How can a nanobody grip a surface where oily side chains lie among charges of both signs? This site on the thiol reductase thioredoxin from Bacillales poses that problem, because covering its hydrophobic parts also means accommodating their polar neighbours.

Target sequence: MISITTLEQFEEAIRQDKPALVKFQAGWCPDCTRLDMFIGPIQEQFDGYTWYDIDRDVLPEVAEAYDVRGIPSLLVFKDGEKTAHLHSAHAKTPDQVTEFLTSLER

Starting nanobody: QGQLVESGGGLVQPGGSLRLSCADAGDISKSFRTAWYRQAPGKERELVARIILGVTINYADFVKGRFTISRDNAKSTLYLQMNSLKPEDTAMYYCARSTPSNVNKYYWGQGTRVTVSA

In silico complex, binder last:
């Protein structure tokens, strides 16, 4: 995953024609640590995205603007448009994340 | 959907000042970008100044410290303070905003005219 630490990097990531998948996370978050343990194979399976991460404490204005209420959350962007949002309550297991990403391909 | 309404334009002598206002009937604090653009006769519309997520401000090079963009969230209003005005600043000035749902989709006001001449 590519780290986003500035607003300029965020803008560049979401404006691209290739869809951007943006994970909101924090180092203190146990659920984020669990997701990191299982996300690798999923990231390889869904390589049609560029995968990014944002620490919500580094860019709180971005998290707030997109209503990121809990972490981890996965947001999808294409051409500057937010096209999908997996809320943290539904990002607990590999199956939940895989089902989310599969649903976007339909 | 004239939800953005500019005001404060007019005729001013070189060296003078104007303050443009852009009232947003919605909530300007929830914008991704808020900006002033201008278009002189026969020229393309160009950025003057913008605010991104209330934290980053950009100015076009031609501003050279003469203009200041600001925003009053309580009044849902964007401002452009223009000082040391020059004849080449004569243009139609437009307010624009985008939202987080699509940062490339701009909503525009109808514009306010600024004329700088003796």

Every structure and outcome here is computed by a predictive model, and none is measured in a laboratory. Numbering runs sequentially along each chain, without an antibody scheme. Each step mutates the parent, the best binder so far, in its binding loops (CDR1 to CDR3).

## Step 1

Q: What do p.Leu53Tyr and p.Val55Leu do together in CDR2?

A: Computed binding goes down sharply. The parent's Leu53 rests against target Leu7, Glu61 and Val62, and its Val55 against Glu61. The variant cannot be placed reliably. Its larger side chains may crowd these helices, but neither mutation is tested alone.

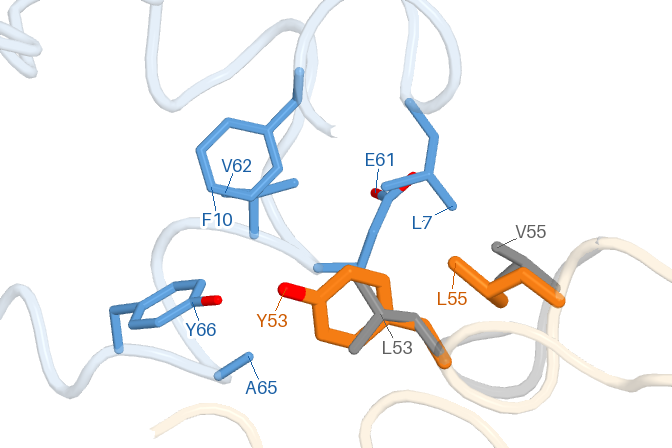
Mutations p.Leu53Tyr and p.Val55Leu are overlaid on the parent's pose, with old side chains gray, new ones orange and target residues, including Leu7, Glu61 and Val62, blue. Dashes in these pictures mark polar contacts in a single prediction; the text goes by what most predictions agree on, which may be fewer bonds.

## Step 2

Q: How does p.Pro100Glu fare in CDR3?

A: Computed binding goes far down. Binder Pro100 touches target Ala65 and Tyr66, with a backbone hydrogen bond to the latter. Glutamate yields no dependable pose, perhaps because it loosens the loop and brings charge to a nonpolar patch.

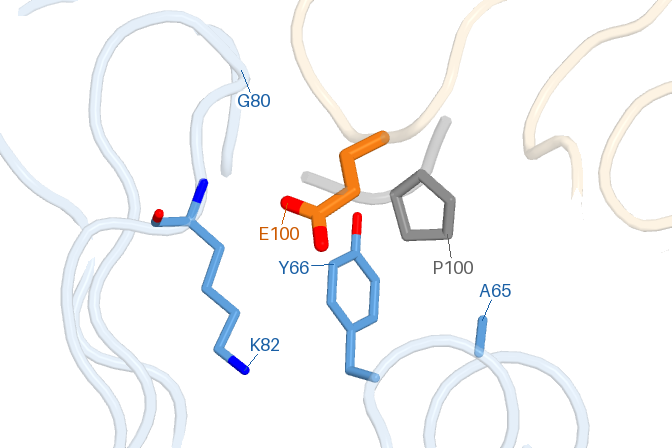
Mutation p.Pro100Glu is overlaid on the parent's pose near target Ala65 and Tyr66.

## Step 3

Q: What about p.Ser101Gln, next along CDR3?

A: Computed binding goes up, and this variant becomes the parent. Gln101 keeps serine's backbone-to-backbone hydrogen bond with target Lys82 and adds one from its side chain to that same backbone. Its longer reach probably explains the gain.

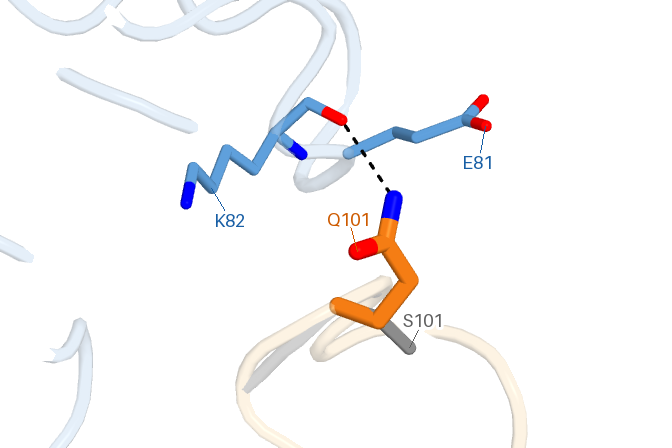
Mutation p.Ser101Gln appears beside target Glu81 and Lys82.

## Step 4

Q: What follows from p.Pro100Trp?

A: Computed binding goes down steeply. No trustworthy pose shows what replaces proline's contacts with target Ala65 and Tyr66. Tryptophan is uncharged, so the position seems to ask for more than neutrality, perhaps proline's shape.

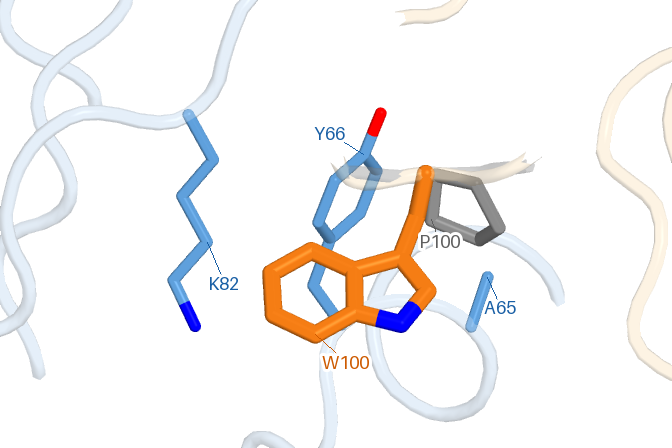
Mutation p.Pro100Trp is laid onto the parent's pose by target Ala65, Tyr66 and Lys82.

## Step 5

Q: How does p.Ile52Leu in CDR2 combine with p.Asn104His in CDR3?

A: The pair sends computed binding far down. Binder Ile52 contacts target Leu7 and Glu11, while binder Asn104 hydrogen-bonds to target Arg15 and the Asp79 backbone. Altered branching or a bulkier ring could disturb these contacts, but the variant's placement is too uncertain to tell.

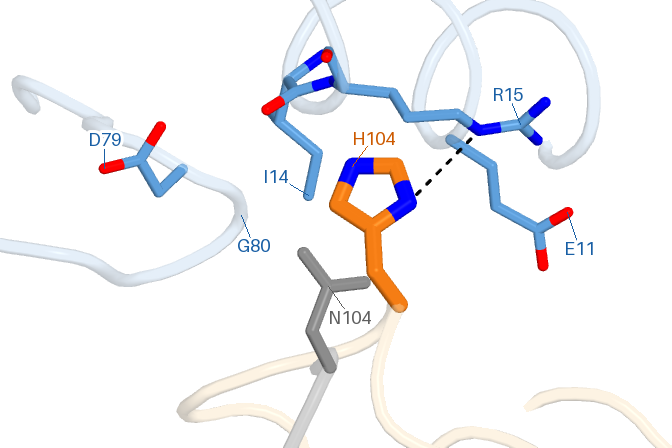
Mutation p.Asn104His is shown near target Arg15, Asp79 and Gly80.

## Step 6

Q: What happens with p.Arg33Phe in CDR1 plus p.Leu53Tyr?

A: Computed binding goes down heavily, with no reliable pose. Phenylalanine cannot reproduce the salt bridge from binder Arg33 to target Glu11. Tyr53 also features in step 1, suggesting a poor fit against target Leu7, Glu61 and Val62, though it is never isolated.

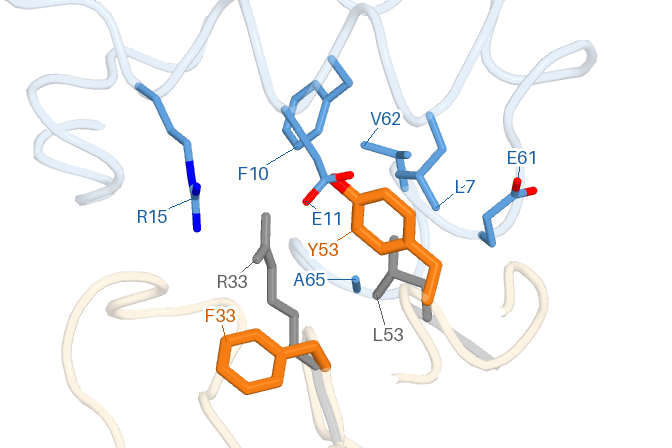
Mutations p.Arg33Phe and p.Leu53Tyr are overlaid on the parent's pose near target Leu7, Glu11, Arg15 and Val62.

## Step 7

Q: Which way does p.Gln101His move the prediction?

A: Computed binding goes down. Histidine retains the backbone pairing with target Lys82 but loses glutamine's extra hydrogen bond. A stiff ring may be harder to orient there than a flexible amide.

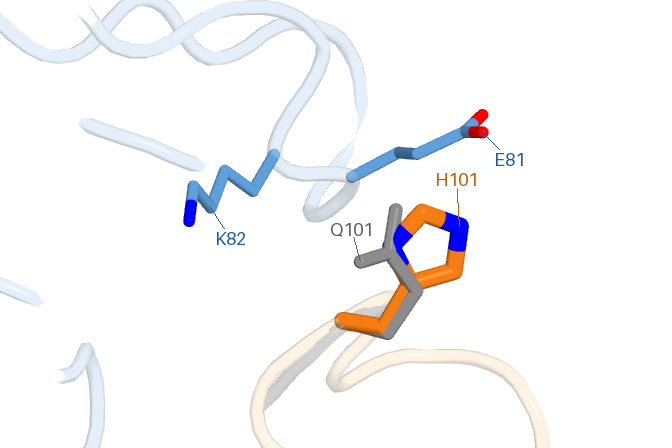
Mutation p.Gln101His sits beside target Glu81 and Lys82.

## Step 8

Q: What comes of pairing p.Pro100Met with p.Gln101Glu?

A: Here computed binding goes down. Methionine preserves proline's contacts with target Ala65 and Tyr66. Glutamate, lacking an amide hydrogen to donate, loses the side-chain bond to target Lys82, and binder Ile52 leaves target Glu11. Either mutation could contribute.

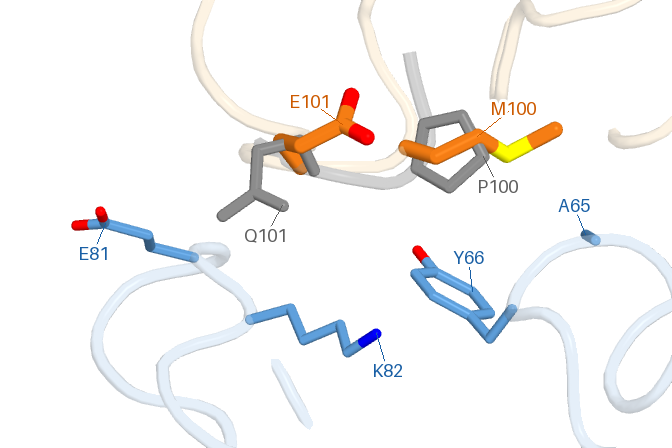
Mutations p.Pro100Met and p.Gln101Glu appear with target Ala65, Tyr66, Glu81 and Lys82.

## Step 9

Q: What is the effect of p.Arg33Glu with p.Asn104Leu?

A: Computed binding goes up, and both mutations pass into the new parent. Binder Arg33 bridges to target Glu11 but lies near the like-charged target Arg15. Glu33 gives up both interactions and sits close to Glu11, itself a like charge. Binder Arg50 now takes over the salt bridge, which may compensate.

Leu104 trades asparagine's hydrogen bonds for packing against target Arg15, Asp79 and Gly80. Binder Leu53 also gains target Ala65, while binder Ile52 loses target Glu11. Neither mutation can take sole credit.

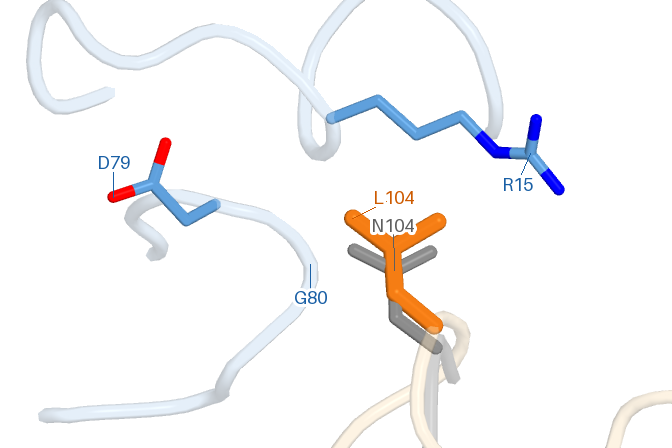
Mutation p.Asn104Leu is drawn with target Arg15, Asp79 and Gly80.

## Step 10

Q: How do p.Thr56Ser in CDR2 and the reversion p.Leu104Asn fare?

A: Computed binding goes up, so both are carried forward. Binder position 56 only grazes target Leu7 with either side chain. Asn104 recovers its hydrogen bonds to target Arg15 and the Asp79 backbone while still leaning on Arg15. Binder Val103 adds packing and a backbone hydrogen bond to that arginine. This network is the likelier cause, though serine may contribute.

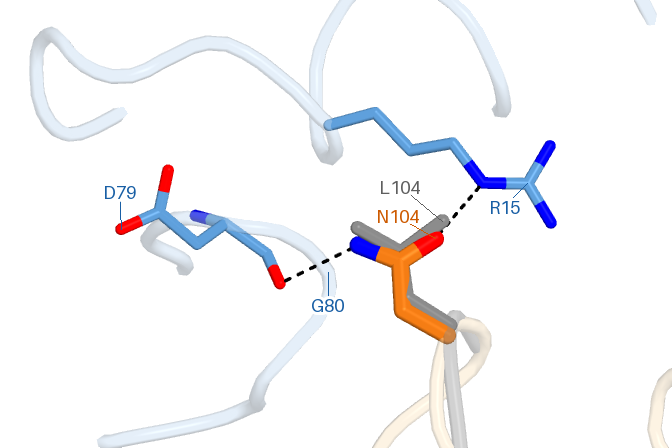
Mutation p.Leu104Asn is shown among target Arg15, Asp79 and Gly80.

## Step 11

Q: What if p.Arg50Asn in CDR2 accompanies p.Pro100Met?

A: Computed binding goes down sharply. Asn50 makes no lasting contact, so the salt bridge to target Glu11 disappears. Met100 keeps proline's contacts with target Tyr66 and adds Ala65. Binder Phe32 gains target Ile14, while binder Asn104 stops packing against target Arg15. The milder fall with Met100 in step 8 suggests that the bridge matters, although the parents differ.

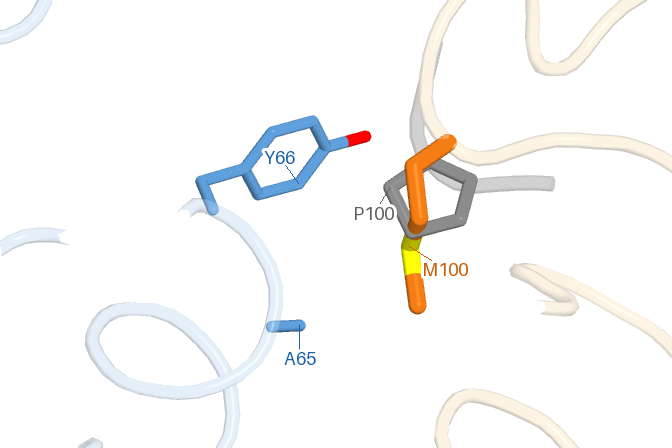
Mutation p.Pro100Met lies beside target Ala65 and Tyr66.

## Step 12

Q: Where do p.Phe32Asp in CDR1 and p.Ser56Thr lead?

A: Computed binding goes far down, and the pose becomes uncertain. Binder Phe32 lies against target Phe10 and Glu11, whereas binder Ser56 scarcely reaches target Leu7. The likelier cost is replacing an aromatic ring with a small acid beside a glutamate.

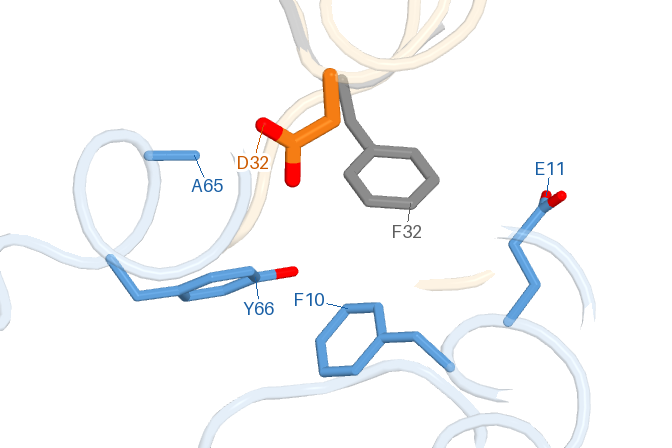
Mutation p.Phe32Asp is laid onto the parent's pose near target Phe10 and Glu11.

## Step 13

Q: What do p.Gln101Asp and p.Val103Ala do in CDR3?

A: Together they take computed binding down. Aspartate loses the side-chain bond to target Lys82. Alanine keeps valine's backbone bonds and contact with target Gly80, but no longer packs against target Ile14 or Arg15. Binder Phe32 picks up Ile14 and binder Glu33 bridges to Arg15, apparently without offsetting these losses.

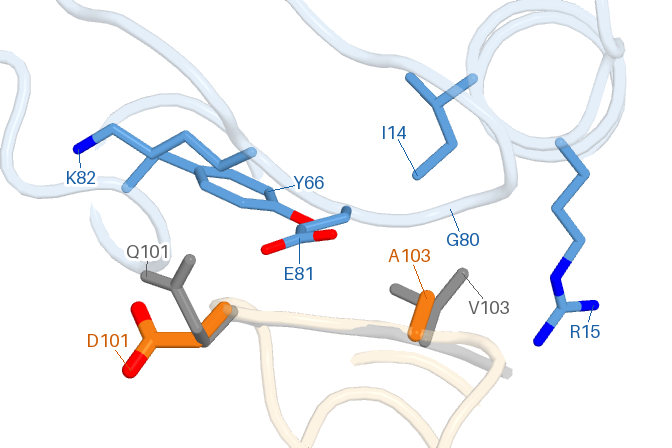
Mutations p.Gln101Asp and p.Val103Ala appear with target Ile14, Arg15, Gly80 and Lys82.

## Step 14

Q: How does p.Pro100Phe compare with the parent?

A: Computed binding goes down. Phenylalanine keeps the contacts with target Tyr66 and adds Ala65, which binder Leu53 loses. Binder Asn104 loses packing against target Arg15, while binder Phe32 and Glu33 make the same gains as in step 13. These mixed changes do not clearly explain the decline.

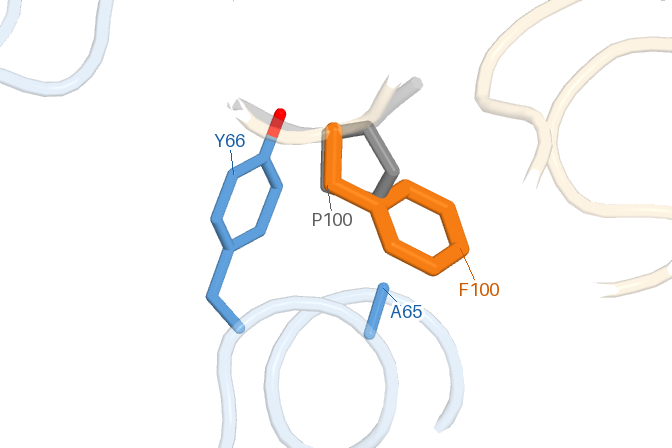
Mutation p.Pro100Phe is drawn beside target Ala65 and Tyr66.

## Step 15

Q: What does p.Phe32Lys do alone?

A: Computed binding goes down by a wide margin, leaving no credible pose. A flexible, charged chain presumably cannot replace the flat ring against target Phe10 and Glu11, even with a charge opposite to the glutamate's.

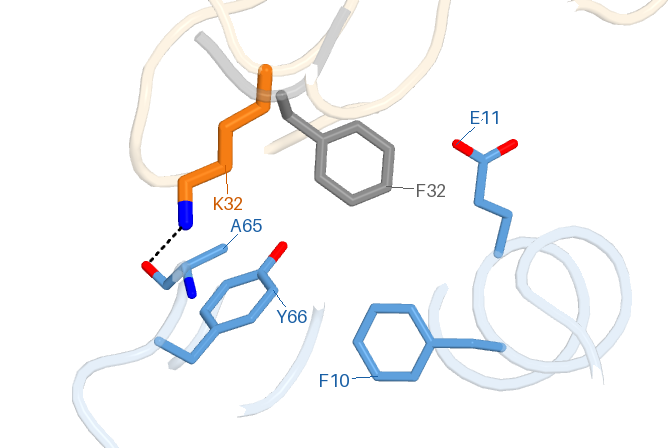
Mutation p.Phe32Lys is overlaid on the parent's pose by target Phe10 and Glu11.

## Step 16

Q: What results from p.Phe32Leu with p.Asn104Asp?

A: Computed binding goes down steeply, and the variant has no dependable placement. Leucine offers target Phe10 less surface than phenylalanine does. Aspartate might attract target Arg15, but cannot donate asparagine's hydrogen bond to the target Asp79 backbone. Either loss could be responsible.

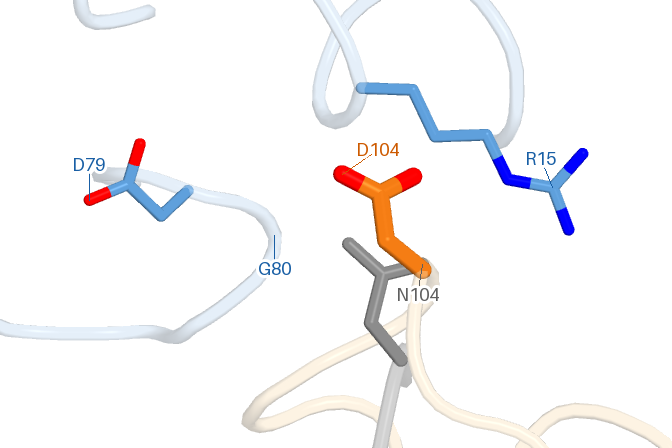
Mutation p.Asn104Asp is shown with target Arg15, Asp79 and Gly80.

## What the target wants

The best design comes from step 10. It carries p.Arg33Glu, p.Thr56Ser and p.Ser101Gln, with a confidently modelled interface and computed binding far above the start.

Final nanobody: QGQLVESGGGLVQPGGSLRLSCADAGDISKSFETAWYRQAPGKERELVARIILGVSINYADFVKGRFTISRDNAKSTLYLQMNSLKPEDTAMYYCARSTPQNVNKYYWGQGTRVTVSA

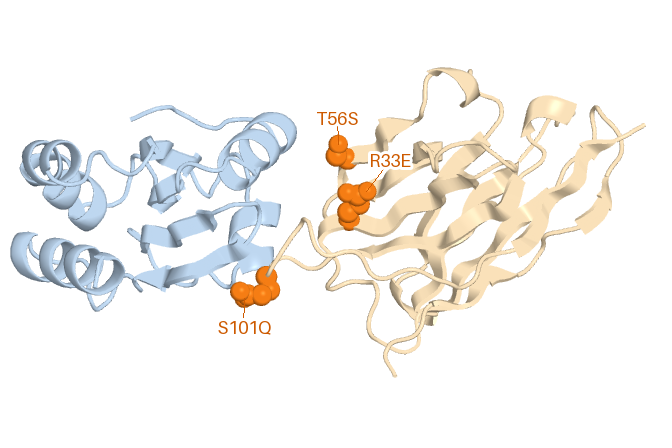
The whole complex shows the target in pale blue and the binder in pale orange, with side chains that differ from the start as orange spheres.

Against the target's helices, the predictions favor an aromatic Phe32 on target Phe10 and a compact, rigid Pro100 on target Tyr66. Paired mutations also support keeping the binder's aliphatic Ile52, Leu53 and Val55, and its Arg50 as the partner for target Glu11.

Along the target's loop and strand, they favor neutral amides that can donate hydrogen bonds to its backbone: binder Gln101 to Lys82 and, on paired evidence, binder Asn104 to Asp79. Between them, binder Val103 covers target Ile14 and Arg15. The separate contributions of binder Glu33 and Ser56 remain unresolved.

The predictions argue against replacing the binder's Pro100, putting charge at position 32, or using histidine at 101. Tyrosine at 53, acids at 101 or 104, and alanine at 103 also look unfavorable, though each is seen only alongside another mutation.